# Designing a minibinder against SigD

The target is SigD from Planctomycetia, an ECF sigma factor, one of the proteins that direct bacterial RNA polymerase to promoters. Its site is mostly helical and mixes hydrophobic with charged side chains.

The target sequence, possibly a single domain: MDATQTRTLQTESARSRAELARNWVKVQPSLMAFVVASTPQFSDAEDLLQDVAAEIAIRYDEYDNSRPFLPWALWIAKIKIADFYRGKRRDRVLFMGEAMDALADACSRVQQLMTEERDLLEYCLDQLTERSRRLLGLRYSDDLKPKQIADELGTSMGSVRVTLSRIRTTLMDCVQKRAAGEANVGN

The starting binder, 65 residues in three helices: MSEEEVIIAFIDKLLKNFDNNVKDSSSLSLLFSVRRLVRGFVKEYVIDKEKAKEYIDYLDRKLRE

Predicted complex (target, then binder):
Amino acid sequence: MDATQTRTLQTESARSRAELARNWVKVQPSLMAFVVASTPQFSDAEDLLQDVAAEIAIRYDEYDNSRPFLPWALWIAKIKIADFYRGKRRDRVLFMGEAMDALADACSRVQQLMTEERDLLEYCLDQLTERSRRLLGLRYSDDLKPKQIADELGTSMGSVRVTLSRIRTTLMDCVQKRAAGEANVGN
Amino acid sequence: MSEEEVIIAFIDKLLKNFDNNVKDSSSLSLLFSVRRLVRGFVKEYVIDKEKAKEYIDYLDRKLRE
């Protein structure tokens, strides 16, 4: 493969990975819930979700970007769930046939509501001080441990832990207040 | 099985699996995501009011822990 073809393939692969990552973030909670509800134990659900994610990545070039991503991802999940149960003698799966289809439809409908709830969290994050947002970014986006954050900010590890706990409470209270206010207004 | 019964069984299973297997408060994002999902089902479907309150109160408590 010549250098031009290699560069082109690498560029297309990078763009596809970015697009997949964006789509994955949007649907992962619904996919996880669907798989968890369809398996006997959480460890089975974790393994199966990894298989679903891998299958989605492998088959991503089959996904038609003009169609919604979640229905396609749920179709992949149903295949992997069927594979999980193939060759196993299981008396009852809580969601079989029509119940499975109803659950998949429910997950698709709820996804719009989850987008609205995501906007609430982002609004509440914007209400934090810049320092608080930076602290959350260091902890949850950069995956730094409290000691590393303390070193970067010139403070103690204990102070970082207390501050993170307070920020989490503030976010929860903000989300609860806005959800209640939004429900009253949106009546 | 009615639509409400399916959704309740789904939420019960989801929360039970998280409760049985969450060993530390490892993911703020995960708990917020589960809370968003459960609130979506409560809003979209006719769910017994006491049951819905139970689910949300449980998740709110977990987020504060």

All structures and outcomes here are computed predictions, untested by experiment. Each variant alters the binder and is compared with the working design, the best so far.

## Across the three binder helices

The first change is p.Phe41His in helix 2. The starting binder has no reliable placement on SigD, so its contacts are unknown. In the modelled complex, this is an affinity-reducing change. Placement stays uncertain, but the smaller, more polar ring may sacrifice useful hydrophobic surface.

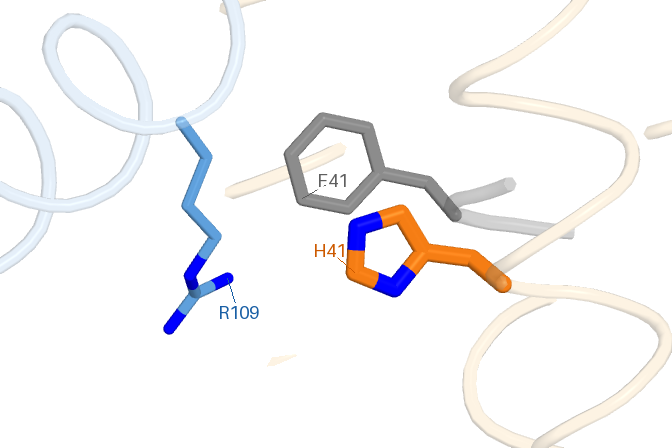
The p.Phe41His change near target Arg109, with the old binder overlaid on the new pose, the old side chain gray, the new orange and target residues blue. Each close-up shows one of several predicted models, with close polar atoms joined by dashes; only those that persist from model to model count as bonds in the text.

With p.Ala9Gln, which lengthens a small helix 1 side chain, the binder's predicted hold is about the same. No definite pose emerges, and alanine stays.

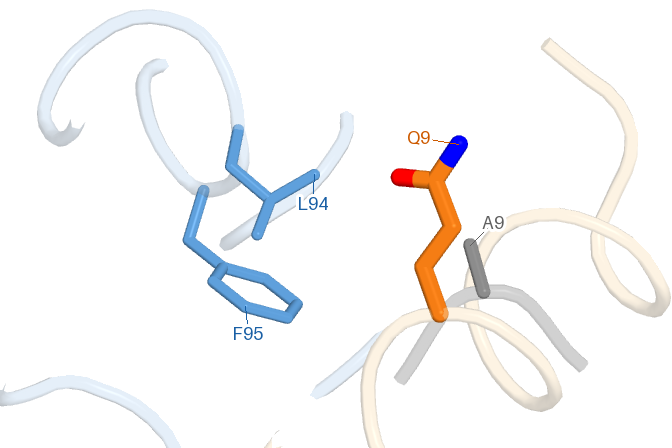
The p.Ala9Gln change with target Leu94 and Phe95.

In helix 2, p.Arg36Gln removes a positive charge with no known partner: essentially no change in predicted binding. Gln36 rests against target Met114 and Glu117 and hydrogen-bonds to the latter's backbone. These contacts bring no clear advantage, and arginine stays.

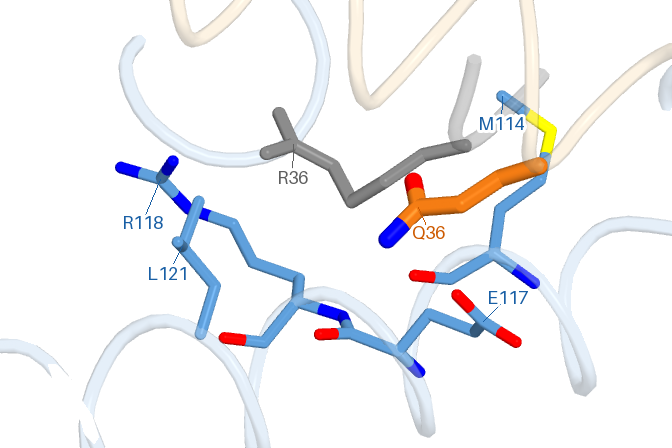
The p.Arg36Gln change with target Met114, Glu117, Arg118 and Leu121.

The verdict on p.Arg64Gln, the same substitution in helix 3, is reduced predicted binding. The charge may matter, though neither pose is firm enough to show how.

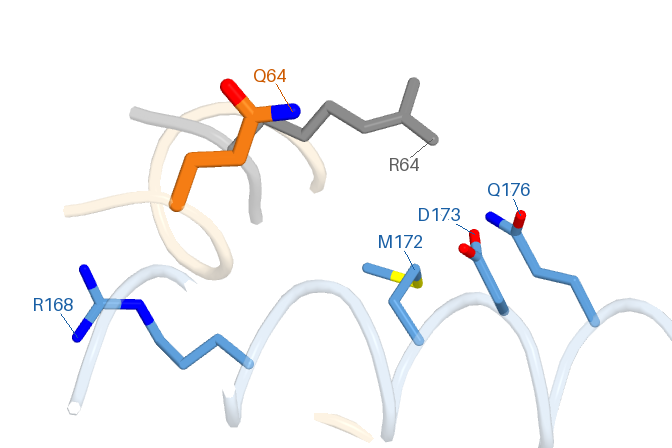
The p.Arg64Gln change with target Arg168, Met172, Asp173 and Gln176.

Adding a hydroxyl to the ring at position 41, p.Phe41Tyr is computed to reduce affinity. The pose remains unresolved, but histidine and tyrosine together suggest a preference for a wholly nonpolar ring.

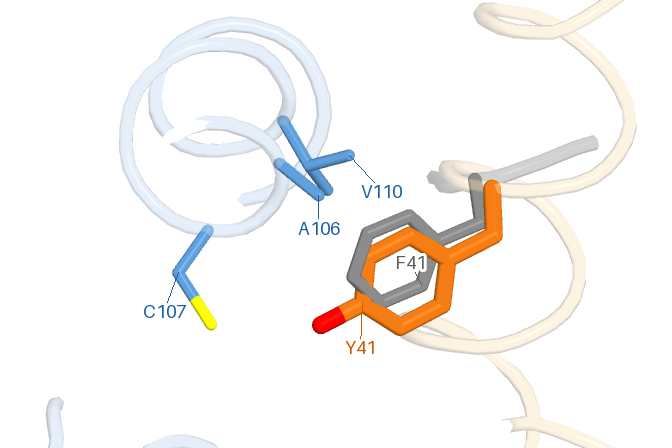
The p.Phe41Tyr change with target Ala106, Cys107 and Val110.

With p.Asn17Pro, replacing an amide whose partners are unknown, the modelled hold loosens. There are no dependable contacts to interpret, but proline lacks a backbone NH and probably disturbs helix 1.

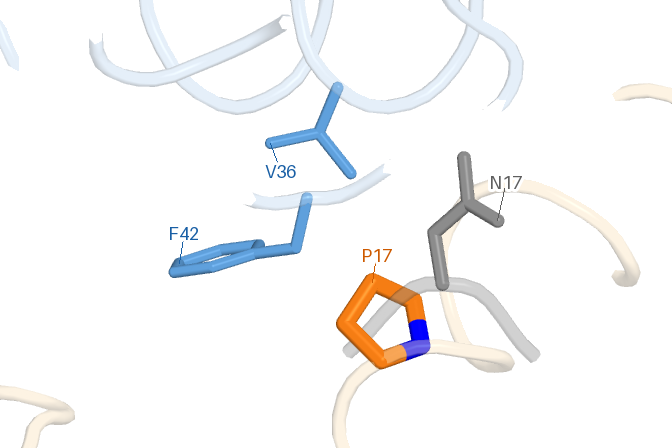
The p.Asn17Pro change with target Val36 and Phe42, the old binder overlaid on the new pose.

Also in helix 1, p.Phe10Glu trades an aromatic ring for an acid: a worse binder, by prediction. The complex is still ill-defined, and lost hydrophobic packing is one plausible cause.

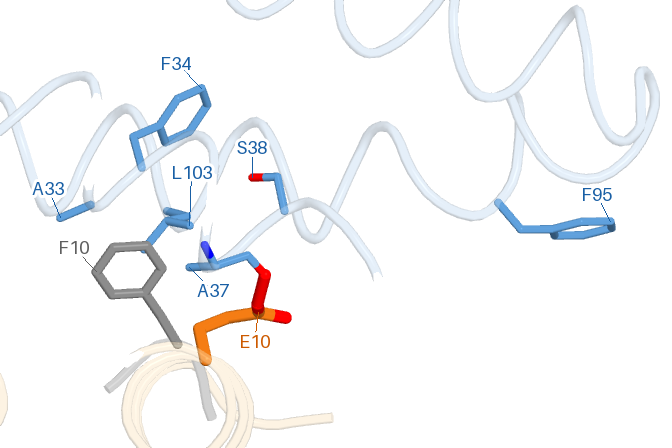
The p.Phe10Glu change with target Ala33, Phe34, Ala37, Ser38, Phe95 and Leu103.

## The middle of helix 2

The change p.Gly40Ala adds a methyl group to a residue with no established contacts. The verdict is improved predicted binding, and this becomes the working design. The binder now has a defined pose, with Ala40 against target Val110 and Leu113. Alanine probably both steadies the helix and offers these hydrophobic residues a surface.

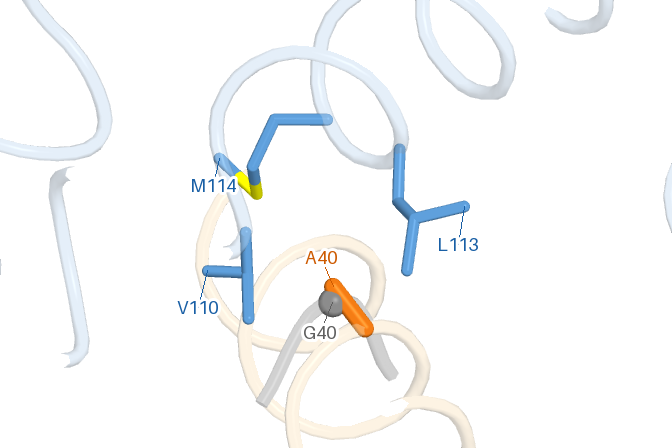
The p.Gly40Ala change with target Val110, Leu113 and Met114.

Binder Ser33 lies against target Pro29. Replacing it, p.Ser33Asp is predicted to enhance affinity and is kept. Asp33 meets the same proline, while binder Tyr45 gains contact with target Val110. A shift in seating may contribute, since the local contact does not explain the gain.

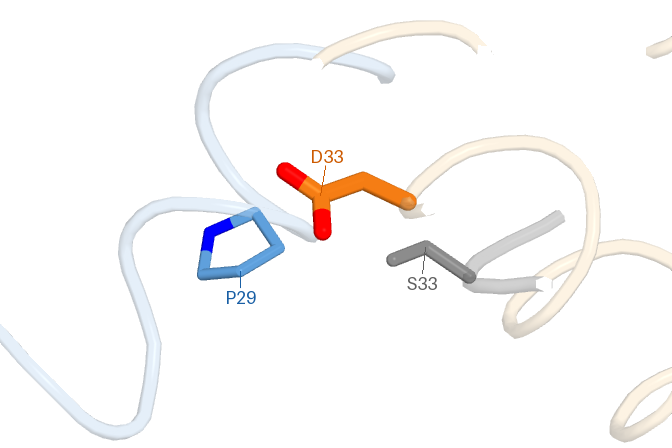
The p.Ser33Asp change with target Pro29.

With p.Leu37Lys, which replaces a leucine packed against target Met114, the predicted hold loosens sharply. The binder can no longer be placed reliably, likely because a charge is costly to bury in this hydrophobic patch.

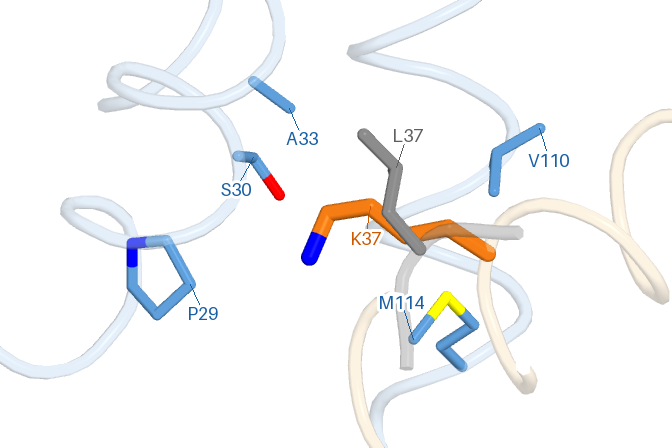
The p.Leu37Lys change with target Pro29, Ser30, Ala33, Val110 and Met114.

## Helix 3 and position 40

Next, p.Asp60Ser replaces an acid that only grazes target Met172: a worse binder in the model, so aspartate stays. Ser60 brushes target Met172 and Gln176, and distant binder Lys13 loses its packing against target Leu94. The cost may therefore lie elsewhere in the interface.

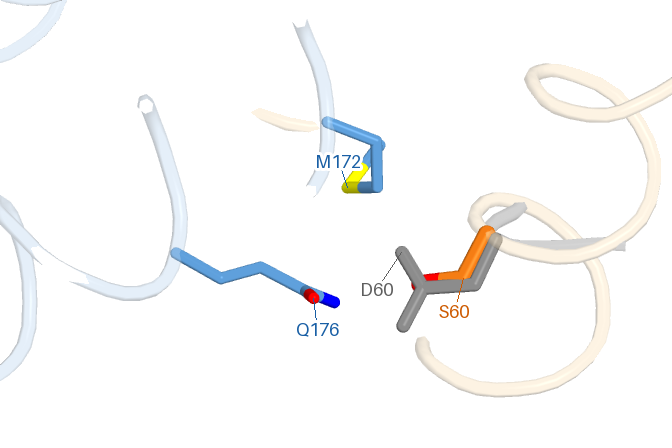
The p.Asp60Ser change with target Met172 and Gln176, the old binder overlaid on the new pose.

The variant p.Ala40Thr/p.Leu63Ile alters an alanine now touching target Val110 and Met114, and a leucine with no consistent target partner. The verdict is improved computed binding, and both changes carry forward. Thr40 covers target Val110, Leu113 and Met114, while Ile63 meets target Met172 and hydrogen-bonds through its backbone to target Arg168.

Elsewhere, binder Val6 reaches target Phe95, binder Leu37 reaches target Ser30, and binder Glu44 replaces Glu3 in a salt bridge to target Arg109. Binder Asn17 loses its bond to the backbone of target Thr39, and binder Arg35 leaves target Met172. Fuller packing may explain the gain, but neither change can be credited alone.

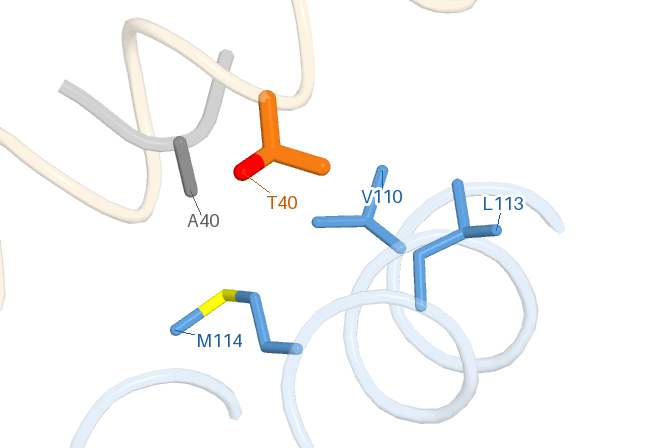
The p.Ala40Thr change with target Val110, Leu113 and Met114.

Binder Asp60 now packs against target Met172 and hydrogen-bonds to target Gln176. In this setting, p.Asp60Ser is predicted to enhance affinity and joins the working design. Ser60 keeps the methionine contact, binder Arg35 regains its own, and binder Arg64 takes up a hydrogen bond to target Gln176. Removing the acid may free these arginines in this particular pose. The same change can thus have opposite effects in different backgrounds.

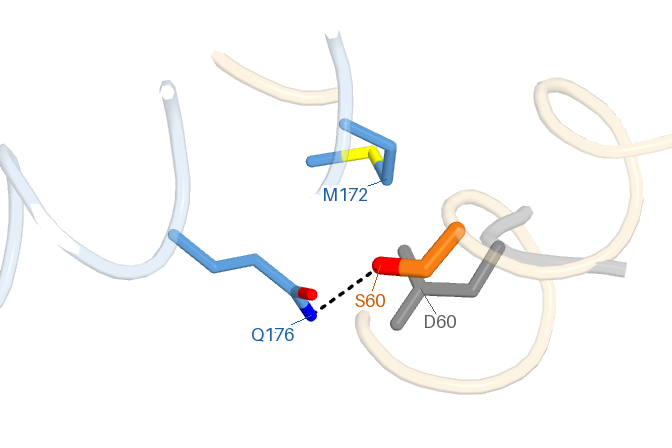
The p.Asp60Ser change with target Met172 and Gln176.

## Helix 2 and its flanking loops

The variant p.Ser26Gly/p.Arg36Phe replaces a loop serine that skims target Tyr140, and an arginine that lies on target Met114 and hydrogen-bonds to the backbones of target Met114 and Glu117. The modelled hold loosens greatly. Gly26 still skims the tyrosine, and Phe36 lies against target Glu117, Arg118, Leu121 and Val175. New salt bridges join binder Asp33 to target Arg118 and binder Arg39 to target Glu117. The lost backbone bonds, a more flexible loop, or both may outweigh these additions.

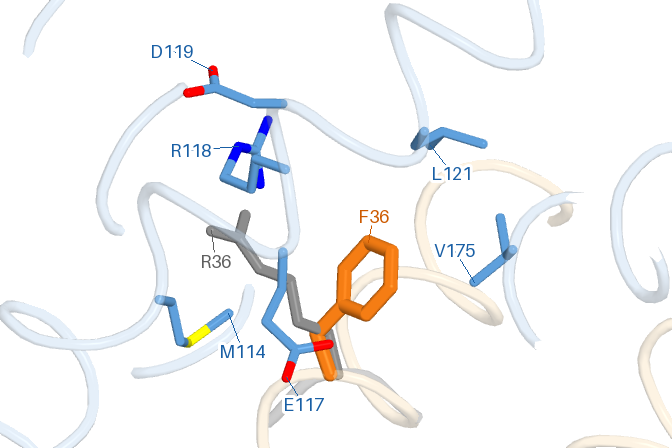
The p.Arg36Phe change with target Met114, Glu117, Arg118, Asp119, Leu121 and Val175.

In the other loop, p.Val46Leu enlarges a residue with no lasting target contact: no appreciable change in expected binding. Leucine finds no partner either, which probably explains the indifference, and valine stays.

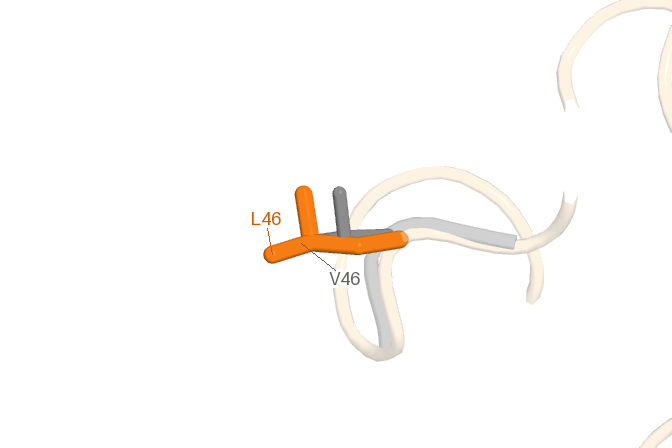
The p.Val46Leu change, with no target residue near enough to draw.

In p.Arg39Ile/p.Glu44Asp, the outgoing arginine only just reaches target Ala179, whereas the glutamate packs against target Arg109 and Leu113 and forms a salt bridge with the former. The verdict is greatly reduced predicted binding. Ile39 has no stable partner, and Asp44 merely brushes target Val110. Binder Ala9 and Lys13 lose target Phe95 and Pro40, respectively, although binder Leu14, Ser26 and Leu30 gain contacts. The shorter acid may be unable to span the salt bridge, but the two changes cannot be separated.

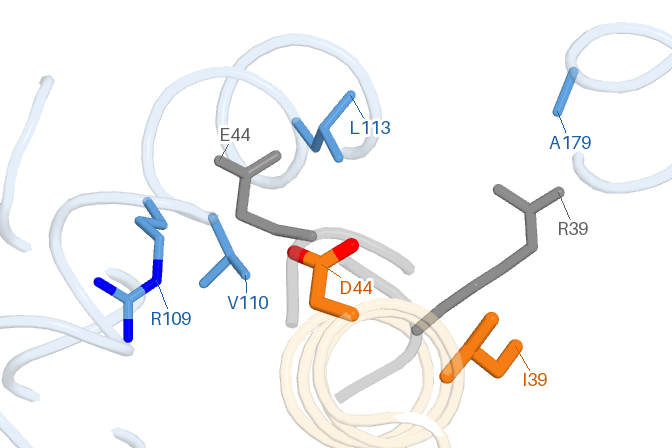
The p.Arg39Ile/p.Glu44Asp variant with target Arg109, Val110, Leu113 and Ala179.

The change p.Arg36Lys keeps the charge of the residue bonded to the target backbone at Met114 and Glu117. For the modelled complex, it is affinity-reducing. Lys36 touches both residues but makes neither bond, and binder Lys13 loses its packing against target Pro40. Arginine's branched group of hydrogen-bond donors seems to offer more here than charge alone.

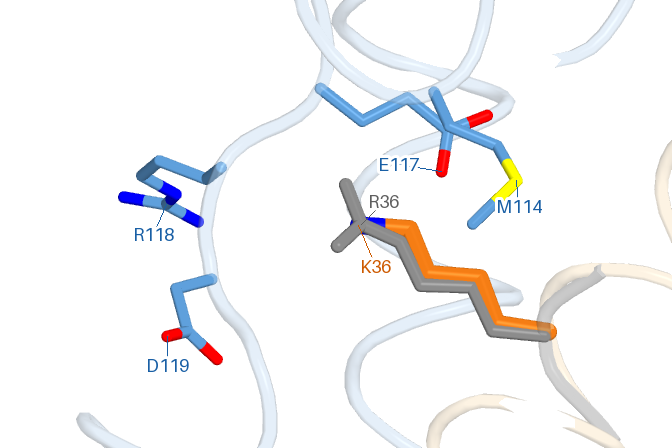
The p.Arg36Lys change with target Met114, Glu117, Arg118 and Asp119.

With p.Leu28Val, shortening a side chain that rests on target Tyr140 and Arg168, the computed hold loosens. Val28 keeps only the tyrosine contact, and binder Arg36 loses both bonds to the target backbone. Leucine's reach may help seat the whole helix.

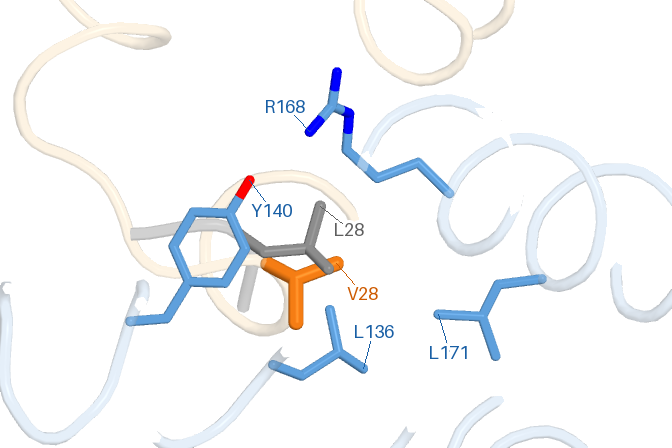
The p.Leu28Val change with target Leu136, Tyr140, Arg168 and Leu171.

## The whole interface

The best design carries p.Ser33Asp/p.Gly40Thr/p.Asp60Ser/p.Leu63Ile. It is predicted to bind far better than the start, with a confidently modelled interface.

Its sequence: MSEEEVIIAFIDKLLKNFDNNVKDSSSLSLLFDVRRLVRTFVKEYVIDKEKAKEYIDYLSRKIRE

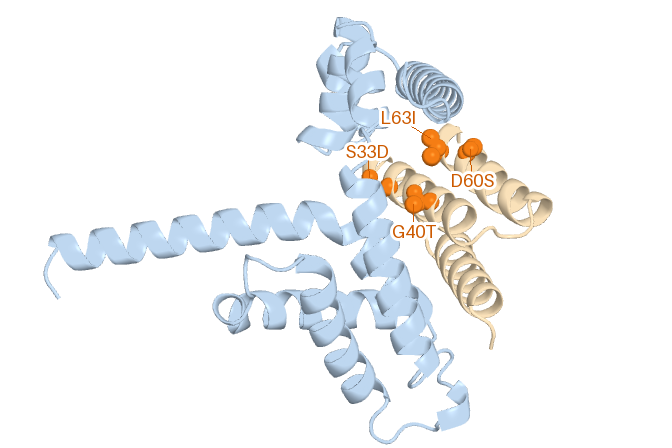
The final complex, with the target pale blue, the binder pale orange and side chains that differ from the start as orange spheres.

The predictions favor a largely hydrophobic face on binder helix 2. Leu37, Thr40 and Phe41 cover the target stretch from Ala106 to Met114, and position 40 does better with a small side chain than with none. Binder Leu28 reaches target Tyr140 and Arg168, while binder Phe32, never varied, sits among target Leu121, Leu171, Met172 and Val175. From helix 1, Phe10 supplies a nonpolar ring to target Ala33, Ala37 and Leu103.

Around this core, the models favor long polar side chains on the binder: Arg36 for the target backbone, Glu44 for target Arg109, and Arg64 for target Asp173 and Gln176. Aspartate is preferred to serine at binder position 33. Binder Ser60 and Ile63 meet target Met172, although the serine helps only after the paired changes at positions 40 and 63.

The predictions argue against charge at binder positions 10 and 37, polar rings at 41, proline at 17 and a shorter side chain at 28. Once the pose is defined, they also disfavor giving up the hydrogen bonds of Arg36 and, less certainly, the salt bridge of Glu44.